# Mutating a minibinder against a DUF3846 domain-containing protein

The surface this binder covers is a pair of strands, their neighboring loops and a short helical stretch, mostly toward the target's C-terminal end. The target is a DUF3846 domain-containing protein from Eubacteriales, and the sequence may be just one domain of it. The 94-residue binder meets it mainly with its first strand and first helix.

Target sequence: MNNNMMTVLLVQPGKYPVEITMEDTLQELQKQVGGTIEIVYPWPDRSVGLVCHDEGKLLGLPLNRALPEIGDAIAGNFLLCGLCDTEDGGSLCSLPPDQMAYMKQHFREPHFFIESAEGVGYFRVTPKVYDNLMGKPKKKPSREQGER

Starting binder: EIVDEEQISFYIFKDGNKVEITVDVKGITEEDLKELMKLVFEIVLSYLKGNKDKMKEKLEKLREILRKNPNVTLEFDADDDKKEDFEKYFYEVI

A model of the two together, with the target as the first chain:
Amino acid sequence: MNNNMMTVLLVQPGKYPVEITMEDTLQELQKQVGGTIEIVYPWPDRSVGLVCHDEGKLLGLPLNRALPEIGDAIAGNFLLCGLCDTEDGGSLCSLPPDQMAYMKQHFREPHFFIESAEGVGYFRVTPKVYDNLMGKPKKKPSREQGER
Amino acid sequence: EIVDEEQISFYIFKDGNKVEITVDVKGITEEDLKELMKLVFEIVLSYLKGNKDKMKEKLEKLREILRKNPNVTLEFDADDDKKEDFEKYFYEVI
């Protein structure tokens, strides 16, 4: 019986979100985000926690999705989890089905970011377009990669 | 190569203002798409800064890409009080 398991939404740069089942342990959370975690709460009227890397931008992880709700963007993988009350206080738990459906649509399209000293913008694109822009072709890349 | 009939949407949020440009990218090459996306970003930044001369310069370069890619179209939408000025210059050039 896997009563320590939770079903959450994984959001990765350049990809559609995927529903995963994982253990509700710190070790598994750190595995998914690739390091030490931070939890943010961008939607105060939802019982949803966003688990991400606490220093992802400083480590140069790729920008994943913009979050206008907090005026920021998340670098690296992040998880969307439910928030549940326990006898010891709040904890992460399965994302409720209605929030799962909403968040899958909300974060469906990858964001391709363009940064400058003066600001950050992003394009909502498909994973195929994202990969092409990042220079990950199935054959040799076009003449000059757009990144340079 | 990008040959699908997909749209992409550019967004920027600055000081509570939202600017969106929707681009139909059917038939554009990867090289032209990268240049177009860079120009769209620079045009919107010039718009937000009120730099009309820089904005016109970038719009002229965008027009050359659109001439090479006749199936590509752009639609500008903003929800701030500078919208009418930008739309005038945007559509005058392209």
């Amino acid at each position: 019986m896997n009563n320590n398991m939770m079903t959450v939404l994984l959001v990765q740069p350049g990809k559609y979100p995927v529903e995963i089942t994982m253990e509700d342990t710190l070790q598994e959370l750190q595995k998914q985000v690739g390091g030490t975690i931070e939890i943010v709460y961008p939607w105060p009227d939802r019982s949803v926690g966003l688990v991400c890397h606490d220093e992802g931008k400083l480590l140069g992880l790729p920008l994943n999705r913009a979050l206008p709700e907090i005026g920021d963007a998340i670098a690296g993988n992040f998880l969307l989890c439910g928030l549940c009350d326990t006898e010891d206080g709040g904890s992460l738990c399965s994302l409720p089905p209605d929030q799962m459906a909403y968040m899958k649509q909300h974060f469906r399209e990858p964001h391709f970011f363009i940064e400058s000293a003066e600001g950050v913008g992003y394009f909502r694109v498909t994973p195929k377009v994202y990969d092409n822009l990042m220079g990950k072709p199935k054959k040799k890349p076009s003449r000059e990669q757009g990144e340079r | 190569e990008i040959v699908d009939e997909e749209q992409i949407s550019f967004y920027i949020f600055k000081d509570g203002n939202k600017v969106e440009i929707t681009v139909d990218v059917k038939g554009i090459t990867e090289e032209d798409l990268k240049e177009l996306m860079k120009l769209v970003f620079e045009i919107v930044l010039s718009y937000l800064k009120g730099n009309k001369d820089k904005m016109k310069e970038k719009l002229e370069k965008l027009r050359e890409i659109l001439r090479k890619n006749p199936n590509v179209t752009l639609e500008f939408d903003a929800d701030d009080d500078k919208k009418e000025d930008f739309e005038k210059y945007f559509y005058e050039v392209i």

All structures and outcomes here come from computer prediction, and none has been checked by experiment. Every mutation is in the binder, and each mutant is made from and compared with the template, the best design so far.

## S9Y and F10W

Problem: In the first strand, Ser9 makes a backbone hydrogen bond with target Arg124, and Phe10 packs against target Gly121, Tyr122 and Phe123. What do S9Y and F10W do?

Solution: They bring a large predicted loss, and the binder has no reliable placement. Two bulkier side chains may crowd the paired strands. The starting design remains the template.

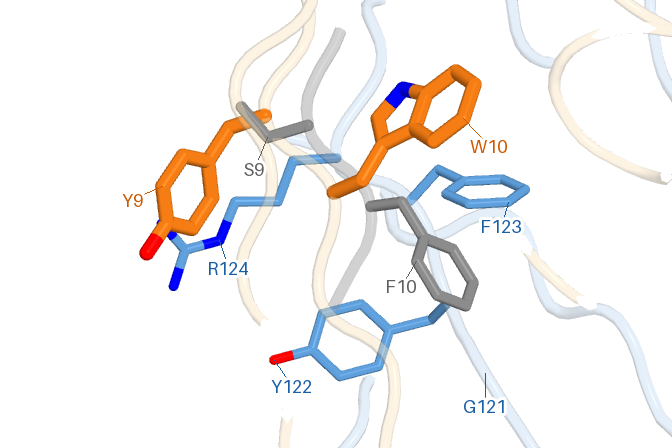
S9Y and F10W beside target Gly121, Tyr122, Phe123 and Arg124, with old side chains gray, new ones orange and target residues blue. In every panel, a dashed line is a polar contact in that particular model; only those that persist from model to model count as bonds in the text.

## F10I and K34H

Problem: Phe10 lies on target Gly121 to Phe123, and Lys34, in the first helix, rests on target Leu133. How does a mutant with F10I and K34H fare?

Solution: It is computed to be highly unfavorable, with an uncertain binding position. Isoleucine may cover the target strand less well than a flat ring, though K34H could also be responsible.

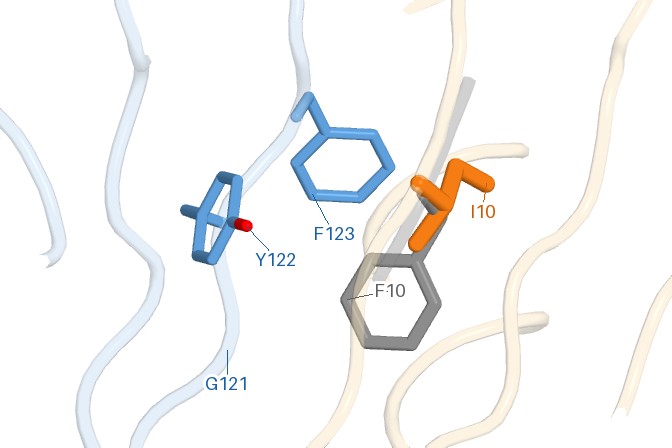
F10I beside target Gly121, Tyr122 and Phe123.

## S9I and K49R

Problem: Ser9 pairs with target Arg124, while Lys49 in the first helix forms a salt bridge with target Glu118. What follows from S9I and K49R?

Solution: A large loss is predicted. The backbone bond and salt bridge both remain chemically possible, and no dependable structure emerges to explain the result.

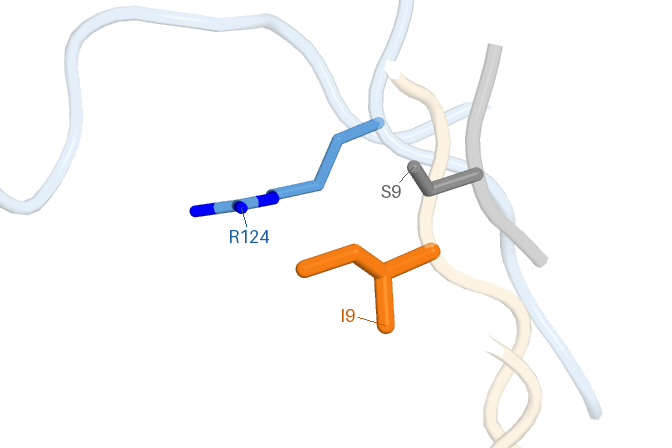
S9I beside target Arg124.

## F10V and K34L

Problem: What if F10V replaces the ring lying on target Gly121 to Phe123, and K34L replaces the lysine on target Leu133?

Solution: The result is a predicted loss, with the placement unresolved. Valine may leave the space beside the target glycine underfilled, but its effect cannot be separated from that of K34L.

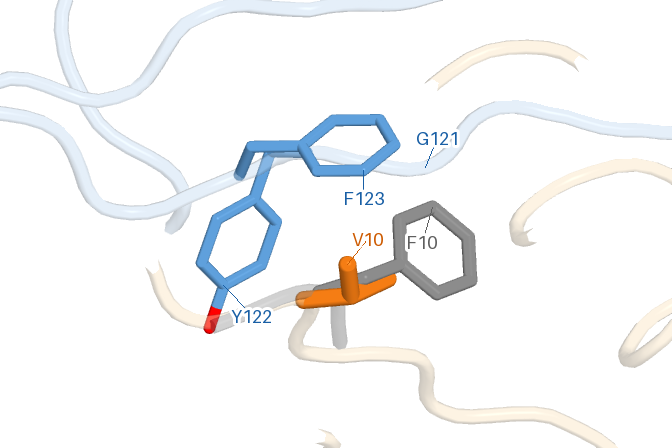
F10V beside target Gly121, Tyr122 and Phe123.

## E31G and L45G

Problem: In the first helix, Glu31 has no lasting target contact and Leu45 grazes target Ser116 and Glu118. What comes of E31G and L45G?

Solution: The pair is computed to be strongly unfavorable, and no clear complex forms in the model. Two flexible glycines probably weaken the helix that presents much of the binding face.

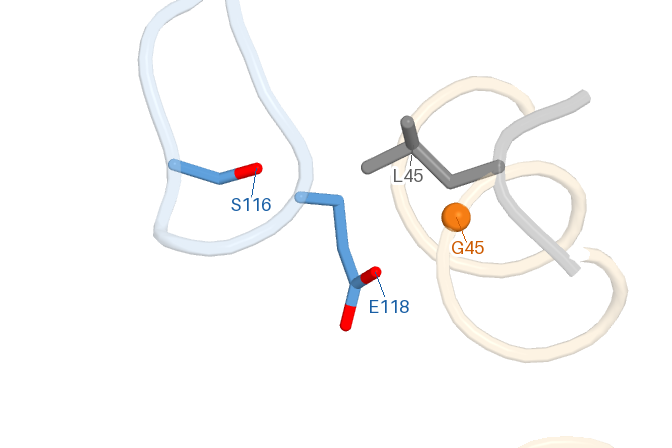
L45G beside target Ser116 and Glu118.

## I12L and F41W

Problem: Ile12 in the first strand brushes target Val120 and Gly121. Phe41 in the first helix spans target Ile114, Ser116 and Gly119 to Gly121. How do I12L and F41W compare with the template?

Solution: They give a predicted loss and an uncertain placement. Tryptophan may be too large for this site, although I12L may contribute.

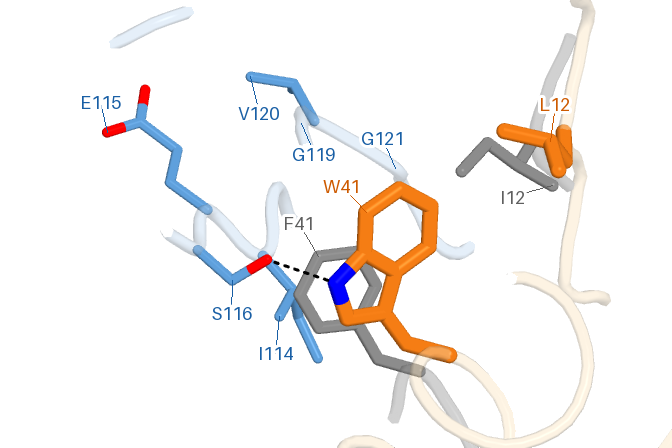
F41W and I12L beside target Ile114 to Ser116 and Gly119 to Gly121.

## Y11F and L74F

Problem: Tyr11 pairs with the backbone of target Tyr122, packs against that residue and target Arg124, and hydrogen-bonds to the arginine. Leu74, in the third strand, has no stable target contact. What do Y11F and L74F change?

Solution: This is a predicted gain, and the mutant becomes the template. Phe11 keeps the pairing and packing without the bond to Arg124, suggesting that the hydroxyl is dispensable. Binder Glu5 takes over from Glu6 at target Thr126 and also reaches target Val129. Phe74 stays off the interface but could help the binder's fold, so credit is uncertain.

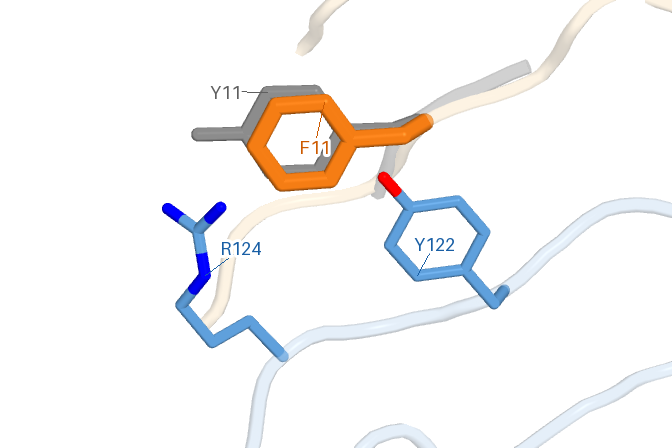
Y11F beside target Tyr122 and Arg124.

## S9V and K14R

Problem: Ser9 bonds to the backbone of target Arg124, and Lys14, in the same strand, to that of target Glu118. What is the effect of S9V and K14R?

Solution: The prediction is essentially unchanged, so the template stays. Val9 and Arg14 retain both bonds, which probably explains the tie.

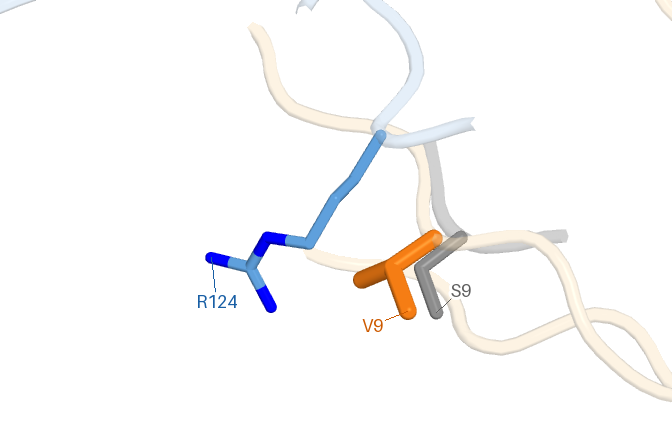
S9V beside target Arg124.

## D4T and F41W

Problem: Asp4, in the opening loop, lightly touches target Lys128. Phe41 now covers target Ile114 to Ser116 and Gly119 to Gly121. What happens with D4T and F41W?

Solution: A large predicted loss results, with no trustworthy placement. Tryptophan at 41 has now lost with two different partners, strengthening the suspicion that it is too bulky.

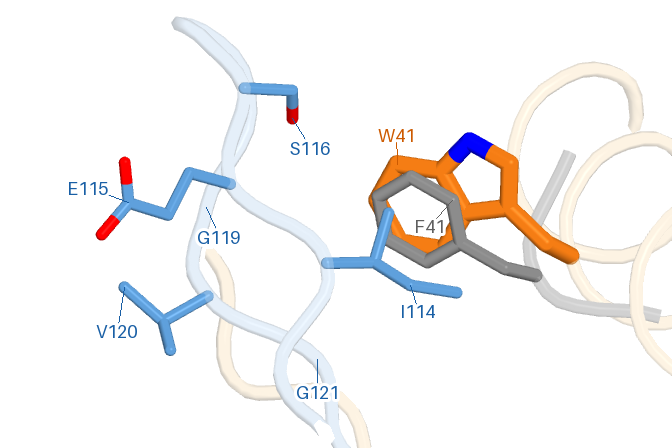
F41W beside target Ile114 to Ser116 and Gly119 to Gly121.

## K34T and V40P

Problem: In the first helix, Lys34 leans on target Leu133 and Val40 on target Phe123. How does the binder respond to K34T and V40P?

Solution: The combination is computed to be very unfavorable, leaving the binding position unsettled. Proline cannot donate a backbone hydrogen bond and probably distorts the helix, while threonine is also a poor helix former.

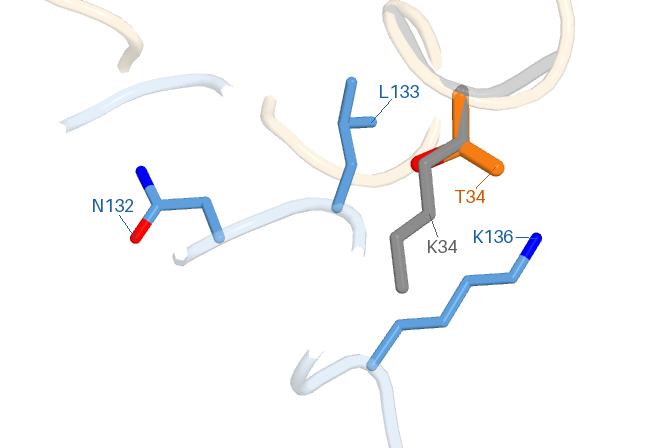
K34T beside target Asn132, Leu133 and Lys136.

## E1G and F41Q

Problem: Terminal Glu1 makes no consistent contact, whereas Phe41 lies across both target strands. Where do E1G and F41Q lead?

Solution: They lead to a large predicted loss. Gly1 stays free, Gln41 packs only against target Ile114 and Phe123, and the binder shifts, pairing its Phe13 with the backbone of target Val120. A flexible, polar side chain probably cannot anchor the helix as the ring does.

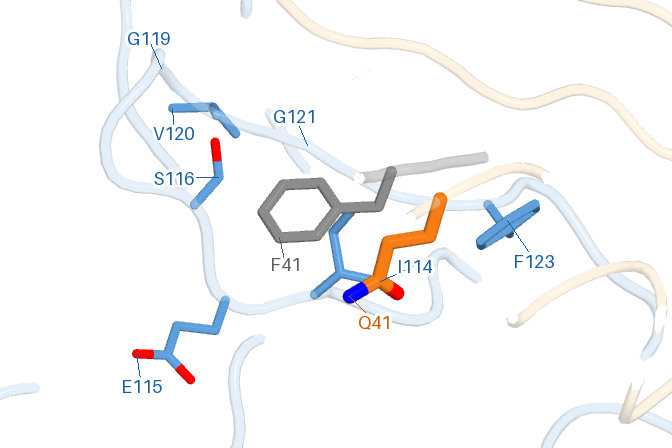
F41Q beside target Ile114 to Ser116, Gly119 to Gly121 and Phe123.

## F13Y and L45K

Problem: Phe13 in the first strand sits against target Pro68 and Tyr122, and Leu45 now packs on target Glu118. What do F13Y and L45K bring?

Solution: The predicted loss is large. Tyr13 keeps both contacts, but Lys45 scarcely reaches Glu118 despite its opposite charge. Binder Ile12 loses target Val120, and binder Phe41 loses target Glu115 and Gly119. Leucine may help hold this patch together, though F13Y is not cleared.

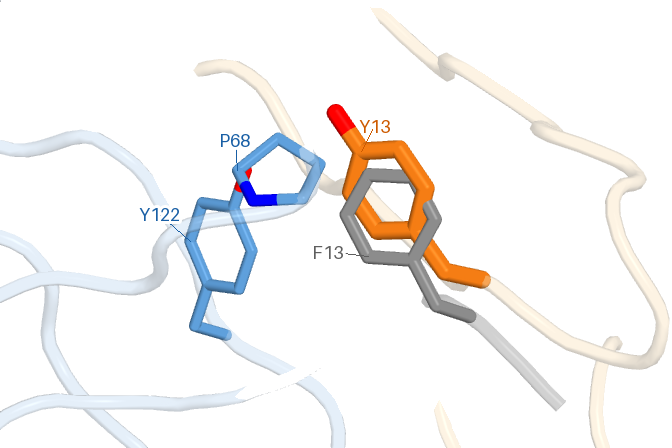
F13Y beside target Pro68 and Tyr122.

## E1R and L45T

Problem: With Glu1 lacking a regular partner and Leu45 against target Glu118, how do E1R and L45T turn out?

Solution: They are computed to be strongly unfavorable. Arg1 finds no steady partner, Thr45 still touches Glu118, and binder Glu6 replaces Glu5 at target Thr126 and Val129. These contacts explain little, but threonine may support the helix less well than leucine.

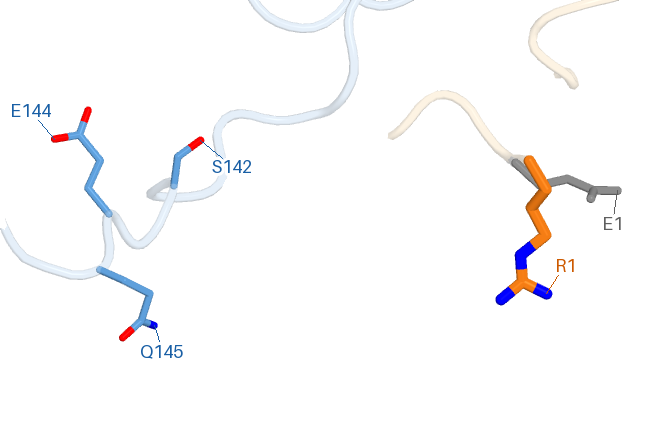
E1R with target Ser142, Glu144 and Gln145.

## I12M and K49I

Problem: Ile12 packs against target Val120 and Gly121. Lys49 holds target Glu118 through packing, a salt bridge and a hydrogen bond to its backbone. What is the outcome of I12M and K49I?

Solution: The pair is computed to be favorable and is carried into the template. Met12 keeps the same partners, Ile49 only skims Glu118, and binder Glu30 stops packing on target Asn132. The contacts do not explain the gain. Flexible methionine may fit better, and the salt bridge appears dispensable.

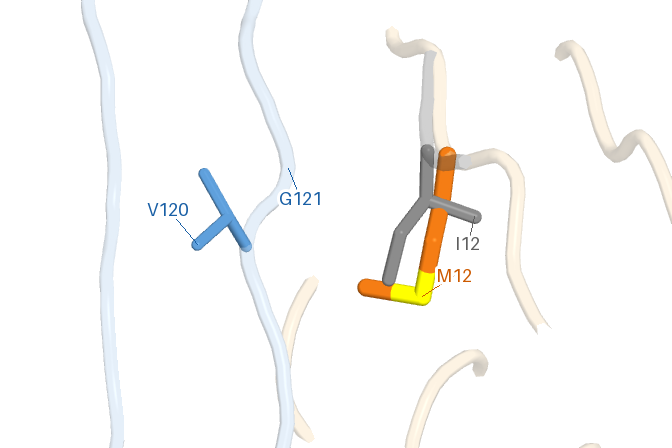
I12M beside target Val120 and Gly121.

## S9V and E30V

Problem: Ser9 pairs with target Arg124. Glu30, in the first helix, hydrogen-bonds to target Asn132 and forms a salt bridge with target Lys138. What do S9V and E30V do together?

Solution: A predicted gain makes this mutant the template. Val9 adds packing on Arg124 to its backbone bond, and Val30 packs on Asn132. Binder Glu6, Phe13 and Leu33 gain contact with target Val129, Tyr122 and Leu133, respectively, while several polar links near the binder's N-terminus disappear. Nonpolar packing seems to outweigh them. The earlier tie with S9V hints at a role for E30V, but neither is tested alone.

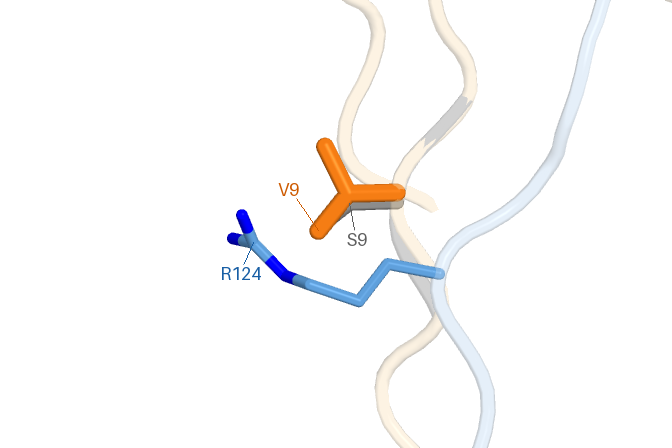
S9V beside target Arg124.

## E6K and F41N

Problem: Glu6 in the first strand touches target Val129, and Phe41 still bridges the target strands. What results from E6K and F41N?

Solution: The mutant is computed to be unfavorable and is set aside. Lys6 has no lasting contact. Asn41 hydrogen-bonds to the backbone of target Gly121 but packs only against target Ile114, probably a poor trade for the ring's broad coverage.

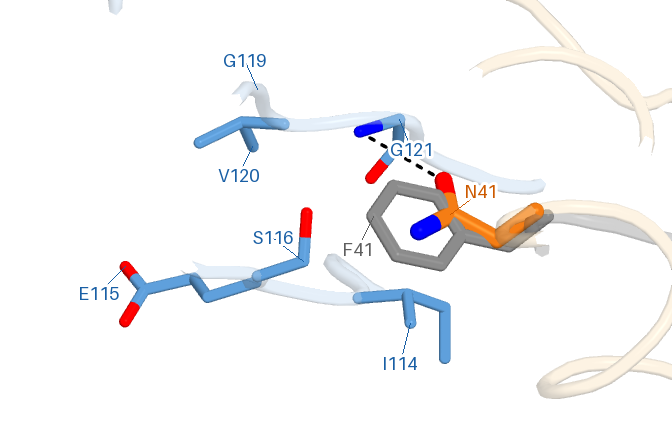
F41N beside target Ile114 to Ser116 and Gly119 to Gly121.

## What this target wants from a binder

The best design carries S9V, Y11F, I12M, E30V, K49I and L74F, a large predicted gain over the start, with a confidently modelled interface.

Final binder: EIVDEEQIVFFMFKDGNKVEITVDVKGITVEDLKELMKLVFEIVLSYLIGNKDKMKEKLEKLREILRKNPNVTFEFDADDDKKEDFEKYFYEVI

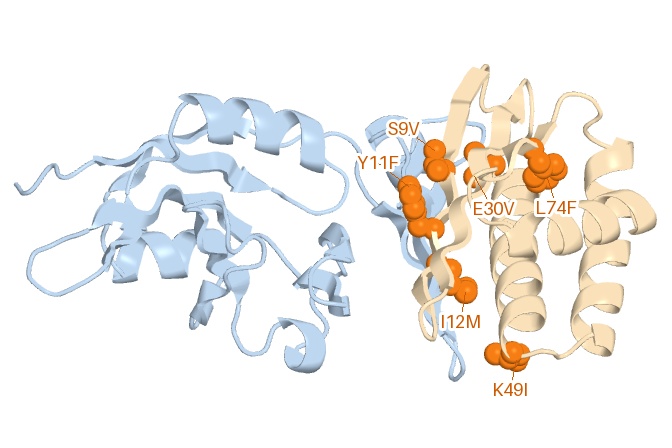
The final complex, with the target pale blue, the binder pale orange and side chains that differ from the start as orange spheres.

The predictions favor a binder strand whose backbone, at positions 9 and 11, pairs with target Arg124 and Tyr122. Its side chains are mostly nonpolar: Ile8 on target Phe123 and Val125, Val9 on Arg124, Phe10 on Gly121 and Phe123, Phe11 on Tyr122 and Arg124, and Phe13 on Pro68 and Tyr122.

They also favor an intact, largely hydrophobic helix face. Binder Phe41 spans the two target strands, with Leu45 beside it on target Glu118 and Gly119. Binder Met37 and Val40 cover target Phe123, while Val30, Leu33 and Lys34 meet the target helix at Asn132 and Leu133. Salt bridges from binder positions 30 and 49 appear optional.

The modelled results argue against glycine or proline within that helix, and against replacing binder Phe10, Lys34, Phe41 or Leu45. Every mutant altering one of those four is a predicted loss, though each carries two mutations, so the case against any single change is an inference.